Q: Which surface does this antibody Fv cover on its target, a DUF1353 domain-containing protein from Lentisphaerota?

Target: MKIDVHKEDDRGNVYTLLEPLEYMGLTIPAGFESDGASVPRFFWQLVFPPGDSKALHAAFVHDYIYRTHPAGWTRADADKAFRELLIAGGIPARRANLAYYGVRWFGGGSWKEGKK

Starting Fv: VH: QVQLQQSDAELVKPGASVKISCKASGYSITSGLLHWAKQKPEQGLEWIGYIIPSKGESKYNEKFKGKATLTADKSSSTAYMQLNSLTSEDSAVYFCKRNGDPHWGQGTTLTVSS VL: DIQMTQSPASLSVSVGETVTITCRASENIHNNVAWYQQKQGKSPQLLVYAATNLEDGVPSRFSGSGSGTQYSLKINSLQSEDFGSYYCQHELTLDWTFGGGTRLEIK

Here is the predicted structure of the unmutated complex.
């Protein structure tokens, strides 16, 4: 996965996808920016520690689905994918489960701000 | 709101070079990628390339390698495109565009005339 | 390079008519298409992104549709302010390409 990273004062690290990313029938376009906004800030320390890229795939997919509401994807589907991708990226299952419950319980606001 | 203000129209002679500017306001030029495009009169848009201003790294459409050079100045929040060895085929309107944002620069008209 | 073939090249229509402009991509672009309106002497203005999503402030008479390699922009009940040029663009990869454009003229 080719990415660029830059830091913004009001967003933290922002990651830009330099090539398309495929996941379960979704194609996330090159140029898509992920900042973890779909994950409540309280849970960021579980998955987005400084200098750690293990959660990037999960963040791109979760941010994309939350922002664009692709056909055939529910918020629950996105949250399940988030957990699976965190584990696949090397996040310990205990931390991945806590982050999953975080987005299940607190992610509704971010979902409503995305495209309906 | 993001705004991209481009430099004024240029009238230049064949063989010369020109440097078109694109000044970002409402955000730092270092936030993401900036694209450049060409539009000849009564013709479609053509992608020139992009720059990652935070790193100074660029990628070009093969048709524009050697013709265009993309740079950025972080301190002035301004991106630049230099066009070399100008011919009448370079007469066009040139646009800058922030990746992921709907706004385009207003365009810079370049006329290459003897 | 992904090629975008846009048709028709021009249309002359009356206010109140319905217009459909099409773009064919040379390969599957997975709904990563944008539609722009451009008035003479102005920069492109985004109408639709991701094939079907209306940009904020764009009138609901505009709509995008399609999938795979085939995409369309539809304008219902054309208004006099809708004349100008229209372009499709793929955004799947960072090496963008644009359709050849459609000039929409009001009778």
């Amino acid at each position: 996965m080719k990415i660029d990273v830059h830091k913004e004062d009001d967003r933290g690290n922002v990651y830009t996808l330099l090539e398309p990313l495929e996941y379960m029938g979704l194609t996330i376009p090159a140029g898509f920016e992920s900042d973890g906004a779909s994950v409540p800030r309280f849970f960021w320390q579980l998955v987005f520690p400084p200098g750690d890229s293990k959660a990037l795939h999960a963040a791109f997919v979760h941010d994309y689905i939350y922002r664009t509401h692709p056909a055939g994807w529910t918020r629950a589907d996105a949250d399940k994918a988030f957990r699976e991708l965190l584990i696949a990226g090397g996040i310990p299952a205990r931390r991945a489960n806590l982050a999953y419950y975080g987005v299940r319980w607190f992610g509704g606001g971010s979902w409503k701000e995305g495209k309906k | 709101q993001v705004q991209l203000q481009q430099s004024d129209a240029e009238l230049v002679k064949p063989g010369a070079s020109v440097k078109i500017s694109c000044k970002a306001s409402g955000y730092s030029i270092t936030s993401g990628l900036l694209h450049w495009a060409k539009q000849k009169p009564e013709q479609g848009l053509e992608w020139i390339g992009y720059i990652i201003p935070s790193k100074g790294e660029s990628k070009y459409n093969e048709k524009f390698k050697g013709k265009a050079t993309l740079t950025a100045d972080k301190s002035s929040s301004t991106a630049y495109m230099q066009l070399n060895s100008l011919t009448s085929e370079d007469s066009a309107v040139y646009f800058c565009k922030r990746n992921g944002d709907p706004h385009w620069g207003q365009g810079t008209t370049l006329t290459v005339s003897s | 390079d992904i090629q975008m073939t846009q048709s028709p090249a021009s249309l002359s229509v009356s206010v109140g008519e319905t217009v459909t402009i099409t773009c064919r991509a040379s390969e599957n672009i997975h709904n990563n298409v944008a539609w722009y309106q451009q008035k003479q002497g102005k920069s492109p203005q985004l109408l639709v992104y991701a094939a079907t999503n209306l940009e904020d402030g764009v009138p609901s008479r505009f709509s995008g549709s399609g999938s795979g390699t085939q995409y369309s922009l539809k304008i219902n009940s054309l208004q006099s302010e809708d004349f100008g040029s229209y372009y499709c663009q793929h955004e799947l990869t960072l090496d963008w390409t644009f359709g050849g454009g459609t000039r929409l003229e009001i009778k």

A: Mainly the strands and loops near the target's N-terminus. Numbered sequentially along each chain, the heavy chain faces target Asp4, Glu8, Thr16, Leu18 and Gly31, while the light chain covers Leu18, Pro20, Thr27, Pro29, Ala30 and the distant Lys115. All structures and binding effects here are computed predictions, not laboratory measurements.

Q: What is the expected affinity change for heavy-chain Leu33 to Ile with light-chain Leu92 to Ser?

A: A large decrease, with no reliable pose. In the starting design, heavy-chain Leu33 in CDR-H1 rests on target Thr16 and Leu18. Light-chain Leu92 in CDR-L3 lies against target Pro20 and forms a backbone hydrogen bond with Ala30. Ile branches differently and Ser is small and polar, so either could spoil a nonpolar fit.

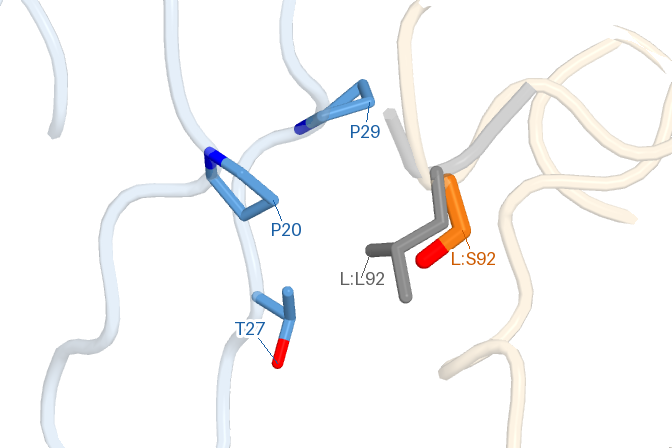
Light-chain Leu92 to Ser near target Pro20, Thr27 and Pro29, with the old side chain gray, the new one orange and target residues blue. These views use one predicted model apiece and draw its polar contacts as dashes; a bond that most other predictions lack is treated as absent in the text.

Q: What is your verdict on heavy-chain Leu33 to Tyr with light-chain Leu92 to Tyr: help, hindrance or neither?

A: A major predicted hindrance, again without a dependable pose. Aromatic rings may be too bulky where the leucines fit, though either mutation alone could be responsible.

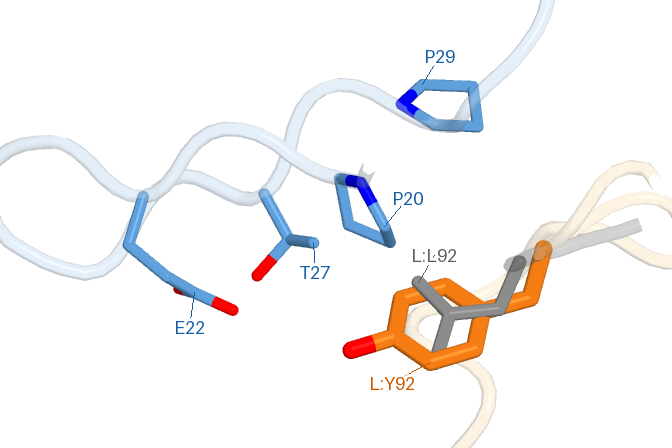
Light-chain Leu92 to Tyr beside target Pro20, Glu22, Thr27 and Pro29.

Q: With heavy-chain Ile52 to Tyr and light-chain His30 to Gln, is binding tightened or loosened?

A: Seemingly neither, in the prediction. In CDR-H2, Tyr52 trades contact with target Asp4 for packing on His6, Glu8, Thr16 and Leu18, hydrogen bonding to Glu8 and Thr16. In CDR-L1, Gln30 keeps the hydrogen bond to target Thr27 and adds one to Glu22. But the pose shifts: heavy-chain Ser31 exchanges target Glu8 for Arg11, and heavy-chain Leu33 leaves target Thr16. Gains and losses may cancel, and the starting design remains the running best.

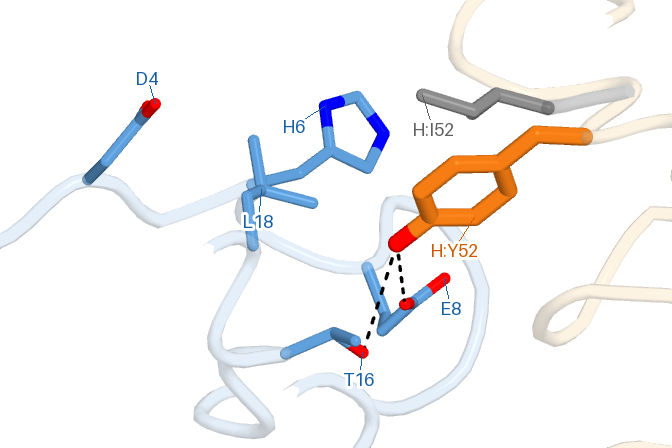
Heavy-chain Ile52 to Tyr among target Asp4, His6, Glu8, Thr16 and Leu18.

Q: Rate heavy-chain Thr30 to Asn with light-chain Asn53 to Leu: helps, hurts or neutral?

A: Neutral, as modelled, so neither is kept. Heavy-chain Thr30 only grazes target His6, and Asn finds no lasting partner. In CDR-L2, Leu53 gives up the hydrogen bond to target Lys115 but packs against it and Thr68, perhaps an even exchange.

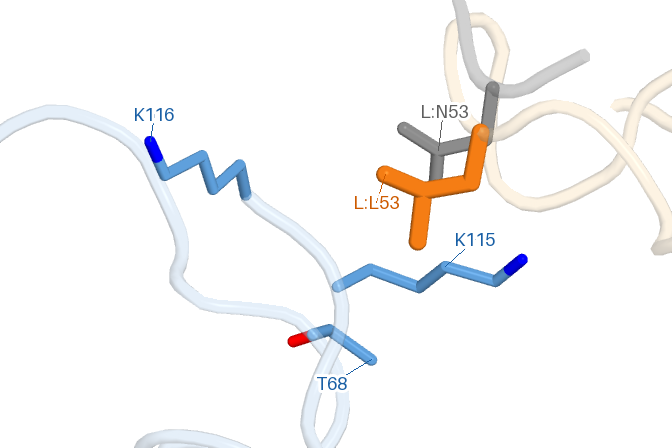
Light-chain Asn53 to Leu near target Thr68, Lys115 and Lys116.

Q: Is heavy-chain Ile52 to Pro with light-chain Leu94 to Val likely to harm binding?

A: No, it is predicted to be neutral and is set aside. Heavy-chain Pro52 hardly reaches target Asp4, and the shorter Val94 in CDR-L3 keeps target Leu18 but loses Ala30. Heavy-chain Lys55 loses its salt bridge to target Asp4, and heavy-chain Asn99 its hydrogen bond to target Gly31. Heavy-chain Pro53 gains target His6, but that scarcely explains why the losses cost so little.

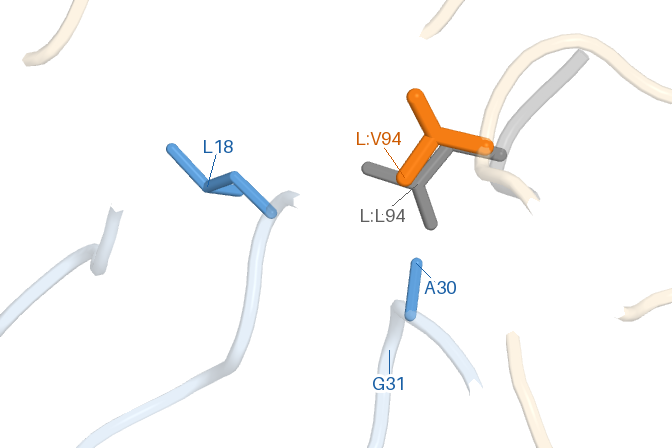
Light-chain Leu94 to Val beside target Leu18, Ala30 and Gly31.

Q: How would heavy-chain Gly100 to Arg with light-chain Asn32 to His change engagement with the target?

A: It strengthens predicted engagement, and this variant becomes the running best. Gly100 in CDR-H3 has no stable contact, whereas Arg forms salt bridges with target Glu8 and Glu33, despite the like charge of nearby Arg11. His32 in CDR-L1 still packs on target Pro29 and adds a hydrogen bond to the Thr27 backbone. Both mutations plausibly contribute.

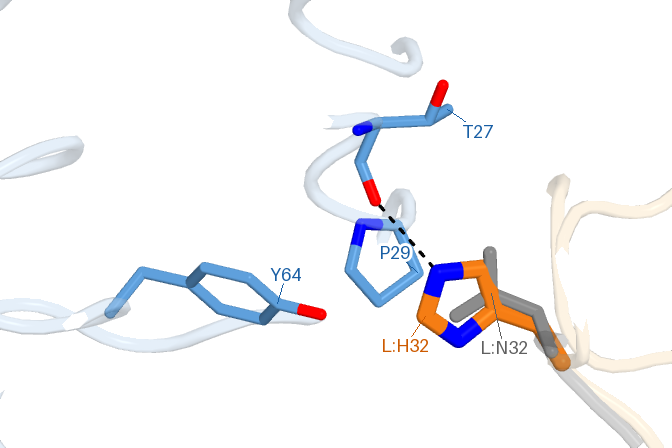
Light-chain Asn32 to His near target Thr27, Pro29 and Tyr64.

Q: What affinity change is expected for heavy-chain Thr30 to Gly with heavy-chain Asn99 to Leu?

A: None to speak of, so the running best stands. Gly30 skims target His6 as Thr did. In CDR-H3, Leu99 replaces a hydrogen bond to the target Gly31 backbone with packing. Heavy-chain Arg100 also settles against target Gly31 but loses its salt bridges, and heavy-chain Ser31 loses its hydrogen bond to target Glu8. The new packing may compensate.

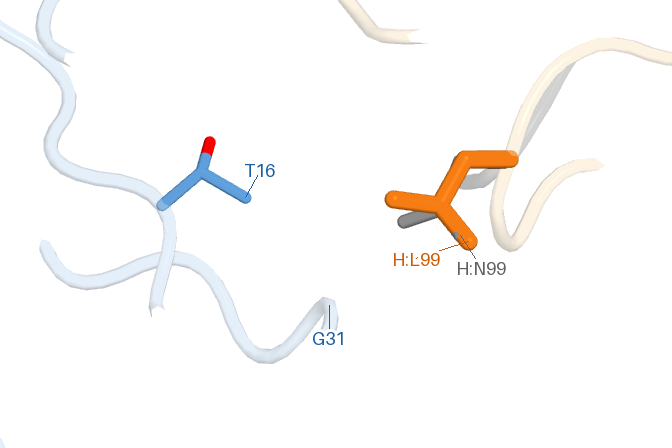
Heavy-chain Asn99 to Leu near target Thr16 and Gly31.

Q: And your verdict on heavy-chain Asn99 to Lys with light-chain His30 to Phe?

A: A severe hindrance in the prediction, which yields no trustworthy pose. Lys may bring an unpaired charge against target Gly31, and Phe cannot form the hydrogen bond to target Thr27 that both His and Gln make. Their effects cannot be separated.

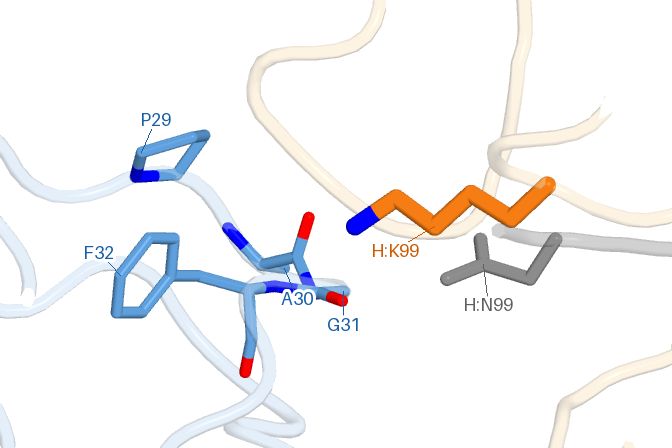
Heavy-chain Asn99 to Lys, laid onto the earlier design's pose, near target Pro29, Ala30, Gly31 and Phe32.

Q: Do heavy-chain Arg100 to Asn and light-chain Leu94 to Phe tighten or loosen binding?

A: They loosen it, going by the prediction. Heavy-chain Asn100 hydrogen bonds to the target Gly31 backbone but gives up the salt bridges to Glu8 and Glu33. Light-chain Phe94 keeps target Leu18 and Ala30 and adds Gly31. The missing charge is a plausible cause, though the larger ring may also matter.

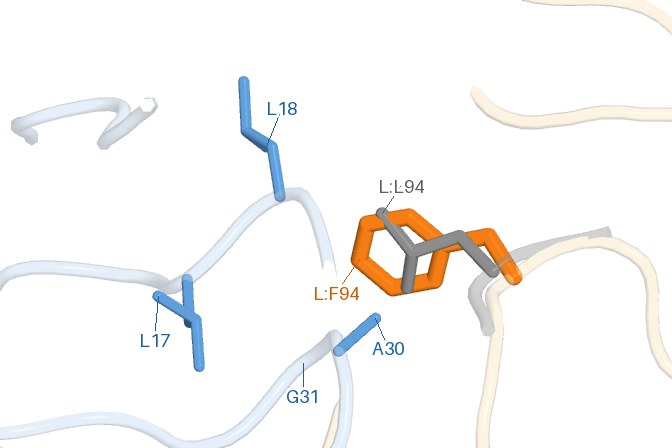
Light-chain Leu94 to Phe beside target Leu17, Leu18, Ala30 and Gly31.

Q: How do you rate heavy-chain Ser31 to His with heavy-chain Arg98 to Tyr?

A: It hurts predicted binding badly. In CDR-H1, His31 leaves target Glu8 to pack on His6 and hydrogen bond with His6 and the Lys7 backbone. Arg98 in CDR-H3 only brushes target Glu8, and Tyr holds nothing steadily. Heavy-chain Leu33 loses target Thr16, and heavy-chain Lys55 its salt bridge to target Asp4. Arg98 may support the loop's shape, but the contacts do not establish that.

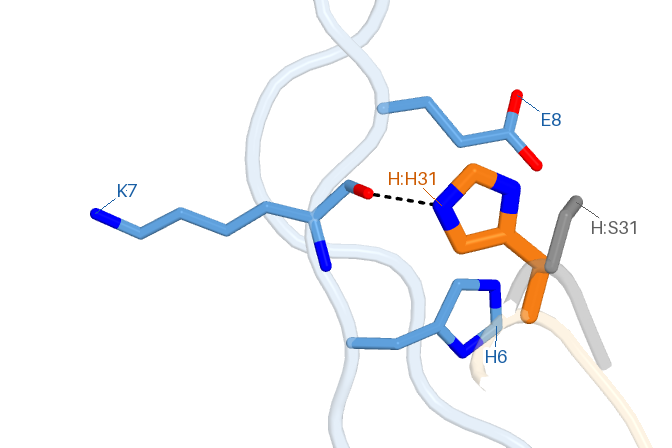
Heavy-chain Ser31 to His beside target His6, Lys7 and Glu8.

Q: Is heavy-chain Ser54 to Arg with light-chain Thr52 to Asp likely to be harmful?

A: No, it is predicted to be beneficial and becomes the running best. Ser54 in CDR-H2 sits just at the edge of the target's first strand. The longer Arg forms a salt bridge with target Asp4, hydrogen bonds to the Val5 backbone and lies against His6. Heavy-chain Ser31 loses its hydrogen bond to target Glu8, and heavy-chain Lys55 keeps only its salt bridge to target Asp4. Light-chain position 52 has no persistent contact before or after, so Arg54 is the likelier contributor, although it is not isolated.

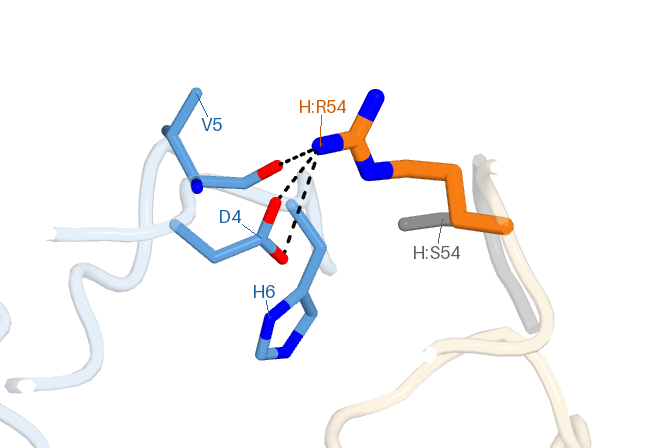
Heavy-chain Ser54 to Arg along target Asp4, Val5 and His6.

Q: How would heavy-chain Lys55 to Arg with light-chain Leu94 to Arg affect engagement?

A: It greatly weakens predicted engagement, leaving no credible pose. Heavy-chain Arg55 preserves the charge that pairs with target Asp4. Light-chain Arg94 puts a charge where Leu meets nonpolar target Leu18 and Ala30, making it the stronger suspect.

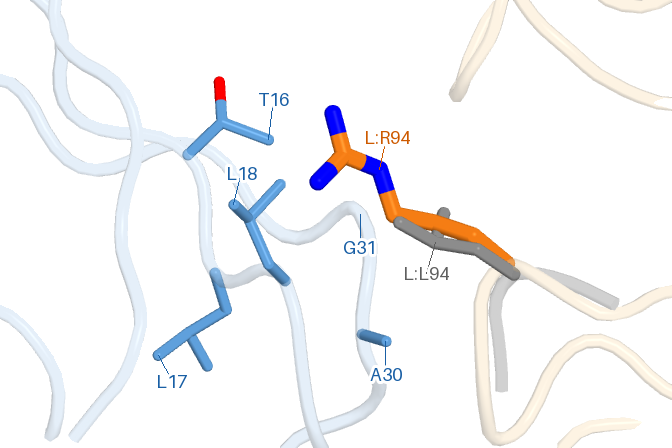
Light-chain Leu94 to Arg, laid onto the earlier design's pose, near target Thr16, Leu18, Ala30 and Gly31.

Q: What is the expected affinity change for heavy-chain Ser31 to Gly with heavy-chain Arg100 to Lys?

A: Essentially none, so neither is adopted. Ser31 by now only grazes target His6 and Glu8, so Gly sacrifices little. Lys100 keeps the salt bridge to target Glu8 and packs on Glu33 without bridging to it, while heavy-chain Arg54 gains packing on target Val5. Either positive side chain seems to serve at position 100.

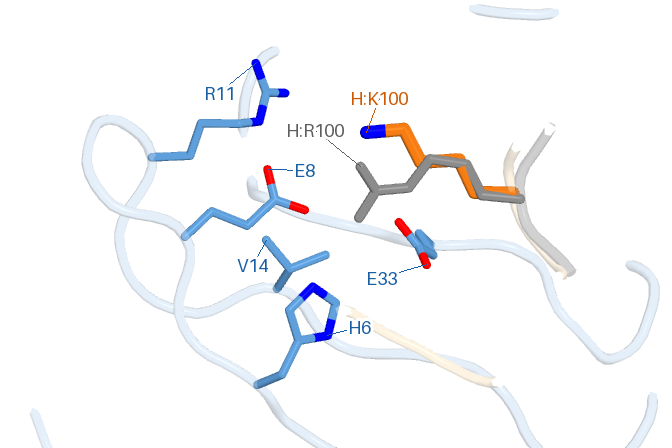
Heavy-chain Arg100 to Lys among target Glu8, Arg11, Val14 and Glu33.

Q: Is heavy-chain Ser31 to Tyr with heavy-chain Asn99 to Gln a help, a hindrance or neither?

A: A predicted help, and the new running best. Tyr31 packs on target His6 and Glu8, which Ser hardly reached, and hydrogen bonds to the Asp9 backbone. Gln99 exchanges the hydrogen bond to target Gly31 for packing. Since Leu makes that exchange in a neutral variant, Tyr31 may matter more, but that is an inference.

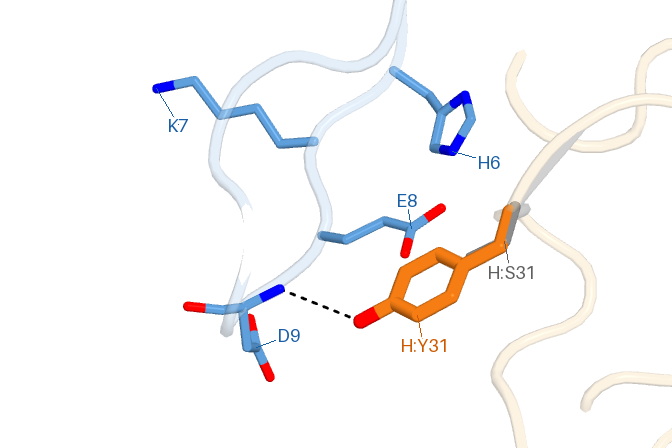
Heavy-chain Ser31 to Tyr beside target His6, Lys7, Glu8 and Asp9.

Q: With light-chain Asn53 to Gly and light-chain Leu92 to Pro, is binding tightened or loosened?

A: Greatly loosened, as modelled. Gly53 lets go of target Lys115. Pro92 moves from target Pro20 to Pro29 and loses the backbone hydrogen bond with Ala30, perhaps because proline reshapes the loop. Light-chain His32 loses its hydrogen bond to target Thr27, light-chain Thr93 leaves target Pro20, and heavy-chain Gln99 leaves target Gly31. New contacts with target Lys116 and Gly31 apparently cannot compensate.

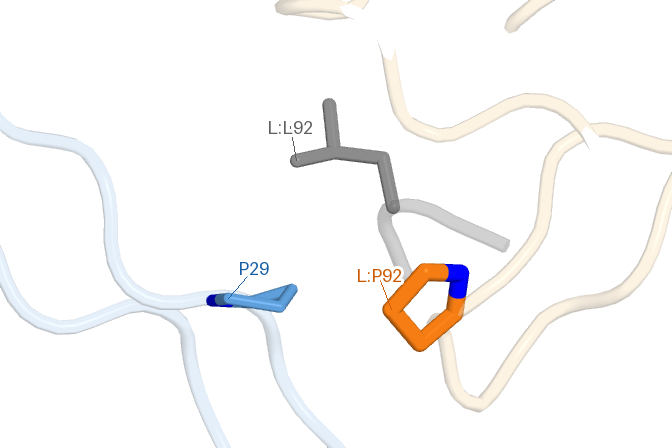
Light-chain Leu92 to Pro near target Pro29, with the old binder laid onto the new pose.

Q: Rate heavy-chain Leu33 to Val with heavy-chain Arg100 to Ser.

A: It hurts predicted binding sharply. Val33 falls short of the packing Leu makes on target Thr16. Ser100 hydrogen bonds to target Glu33 but cannot form salt bridges, and heavy-chain Lys55 loses its bridge to target Asp4. Added contacts with target Val5, Lys7 and Leu18 do not seem to offset the lost packing and charge.

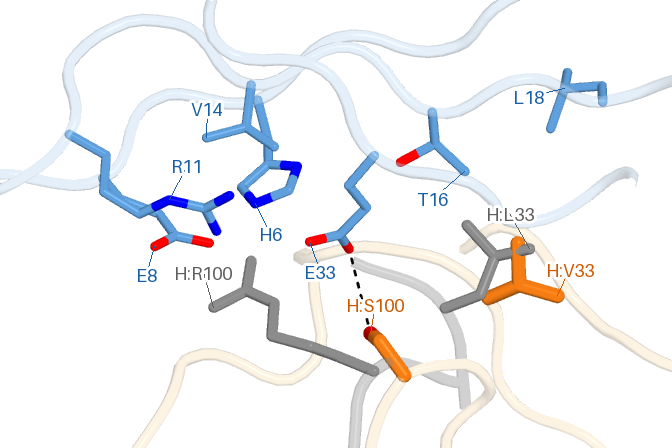
Heavy-chain Arg100 to Ser and Leu33 to Val, near target Glu8, Arg11, Thr16, Leu18 and Glu33.

Q: Which design is best overall?

A: The one combining heavy-chain Ser31 to Tyr, Ser54 to Arg, Asn99 to Gln and Gly100 to Arg with light-chain Asn32 to His and Thr52 to Asp. It is predicted to bind far better than the start, with a confidently modelled interface.

Final Fv: VH: QVQLQQSDAELVKPGASVKISCKASGYSITYGLLHWAKQKPEQGLEWIGYIIPRKGESKYNEKFKGKATLTADKSSSTAYMQLNSLTSEDSAVYFCKRQRDPHWGQGTTLTVSS VL: DIQMTQSPASLSVSVGETVTITCRASENIHNHVAWYQQKQGKSPQLLVYAADNLEDGVPSRFSGSGSGTQYSLKINSLQSEDFGSYYCQHELTLDWTFGGGTRLEIK

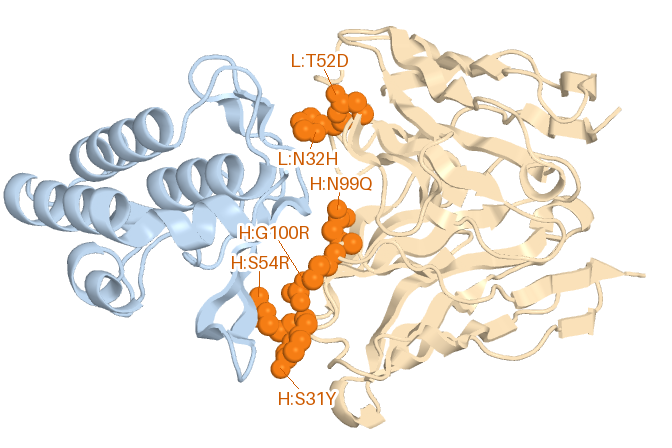
The whole final complex, with the target pale blue, the binder pale orange and side chains that differ from the start as orange spheres.

Q: What does this target want from a binder?

A: The predictions favor positive heavy-chain side chains facing its acidic residues: Arg54 and Lys55 at target Asp4, and Arg or Lys at position 100 near target Glu8 and Glu33. They also favor heavy-chain Tyr31 across target His6 and Glu8, and an uncharged heavy-chain residue 99 against target Gly31.

On the light chain, they favor hydrogen-bonding residues at positions 30 and 32 for target Thr27, a side chain at 53 that reaches target Lys115, and Leu or Val at 94 against target Leu18.

They disfavor replacing heavy-chain Leu33, on target Thr16, or light-chain Leu92, on target Pro20, and introducing positive charge at heavy-chain 99 or light-chain 94. Because the mutations come in pairs, each single-position preference remains an inference.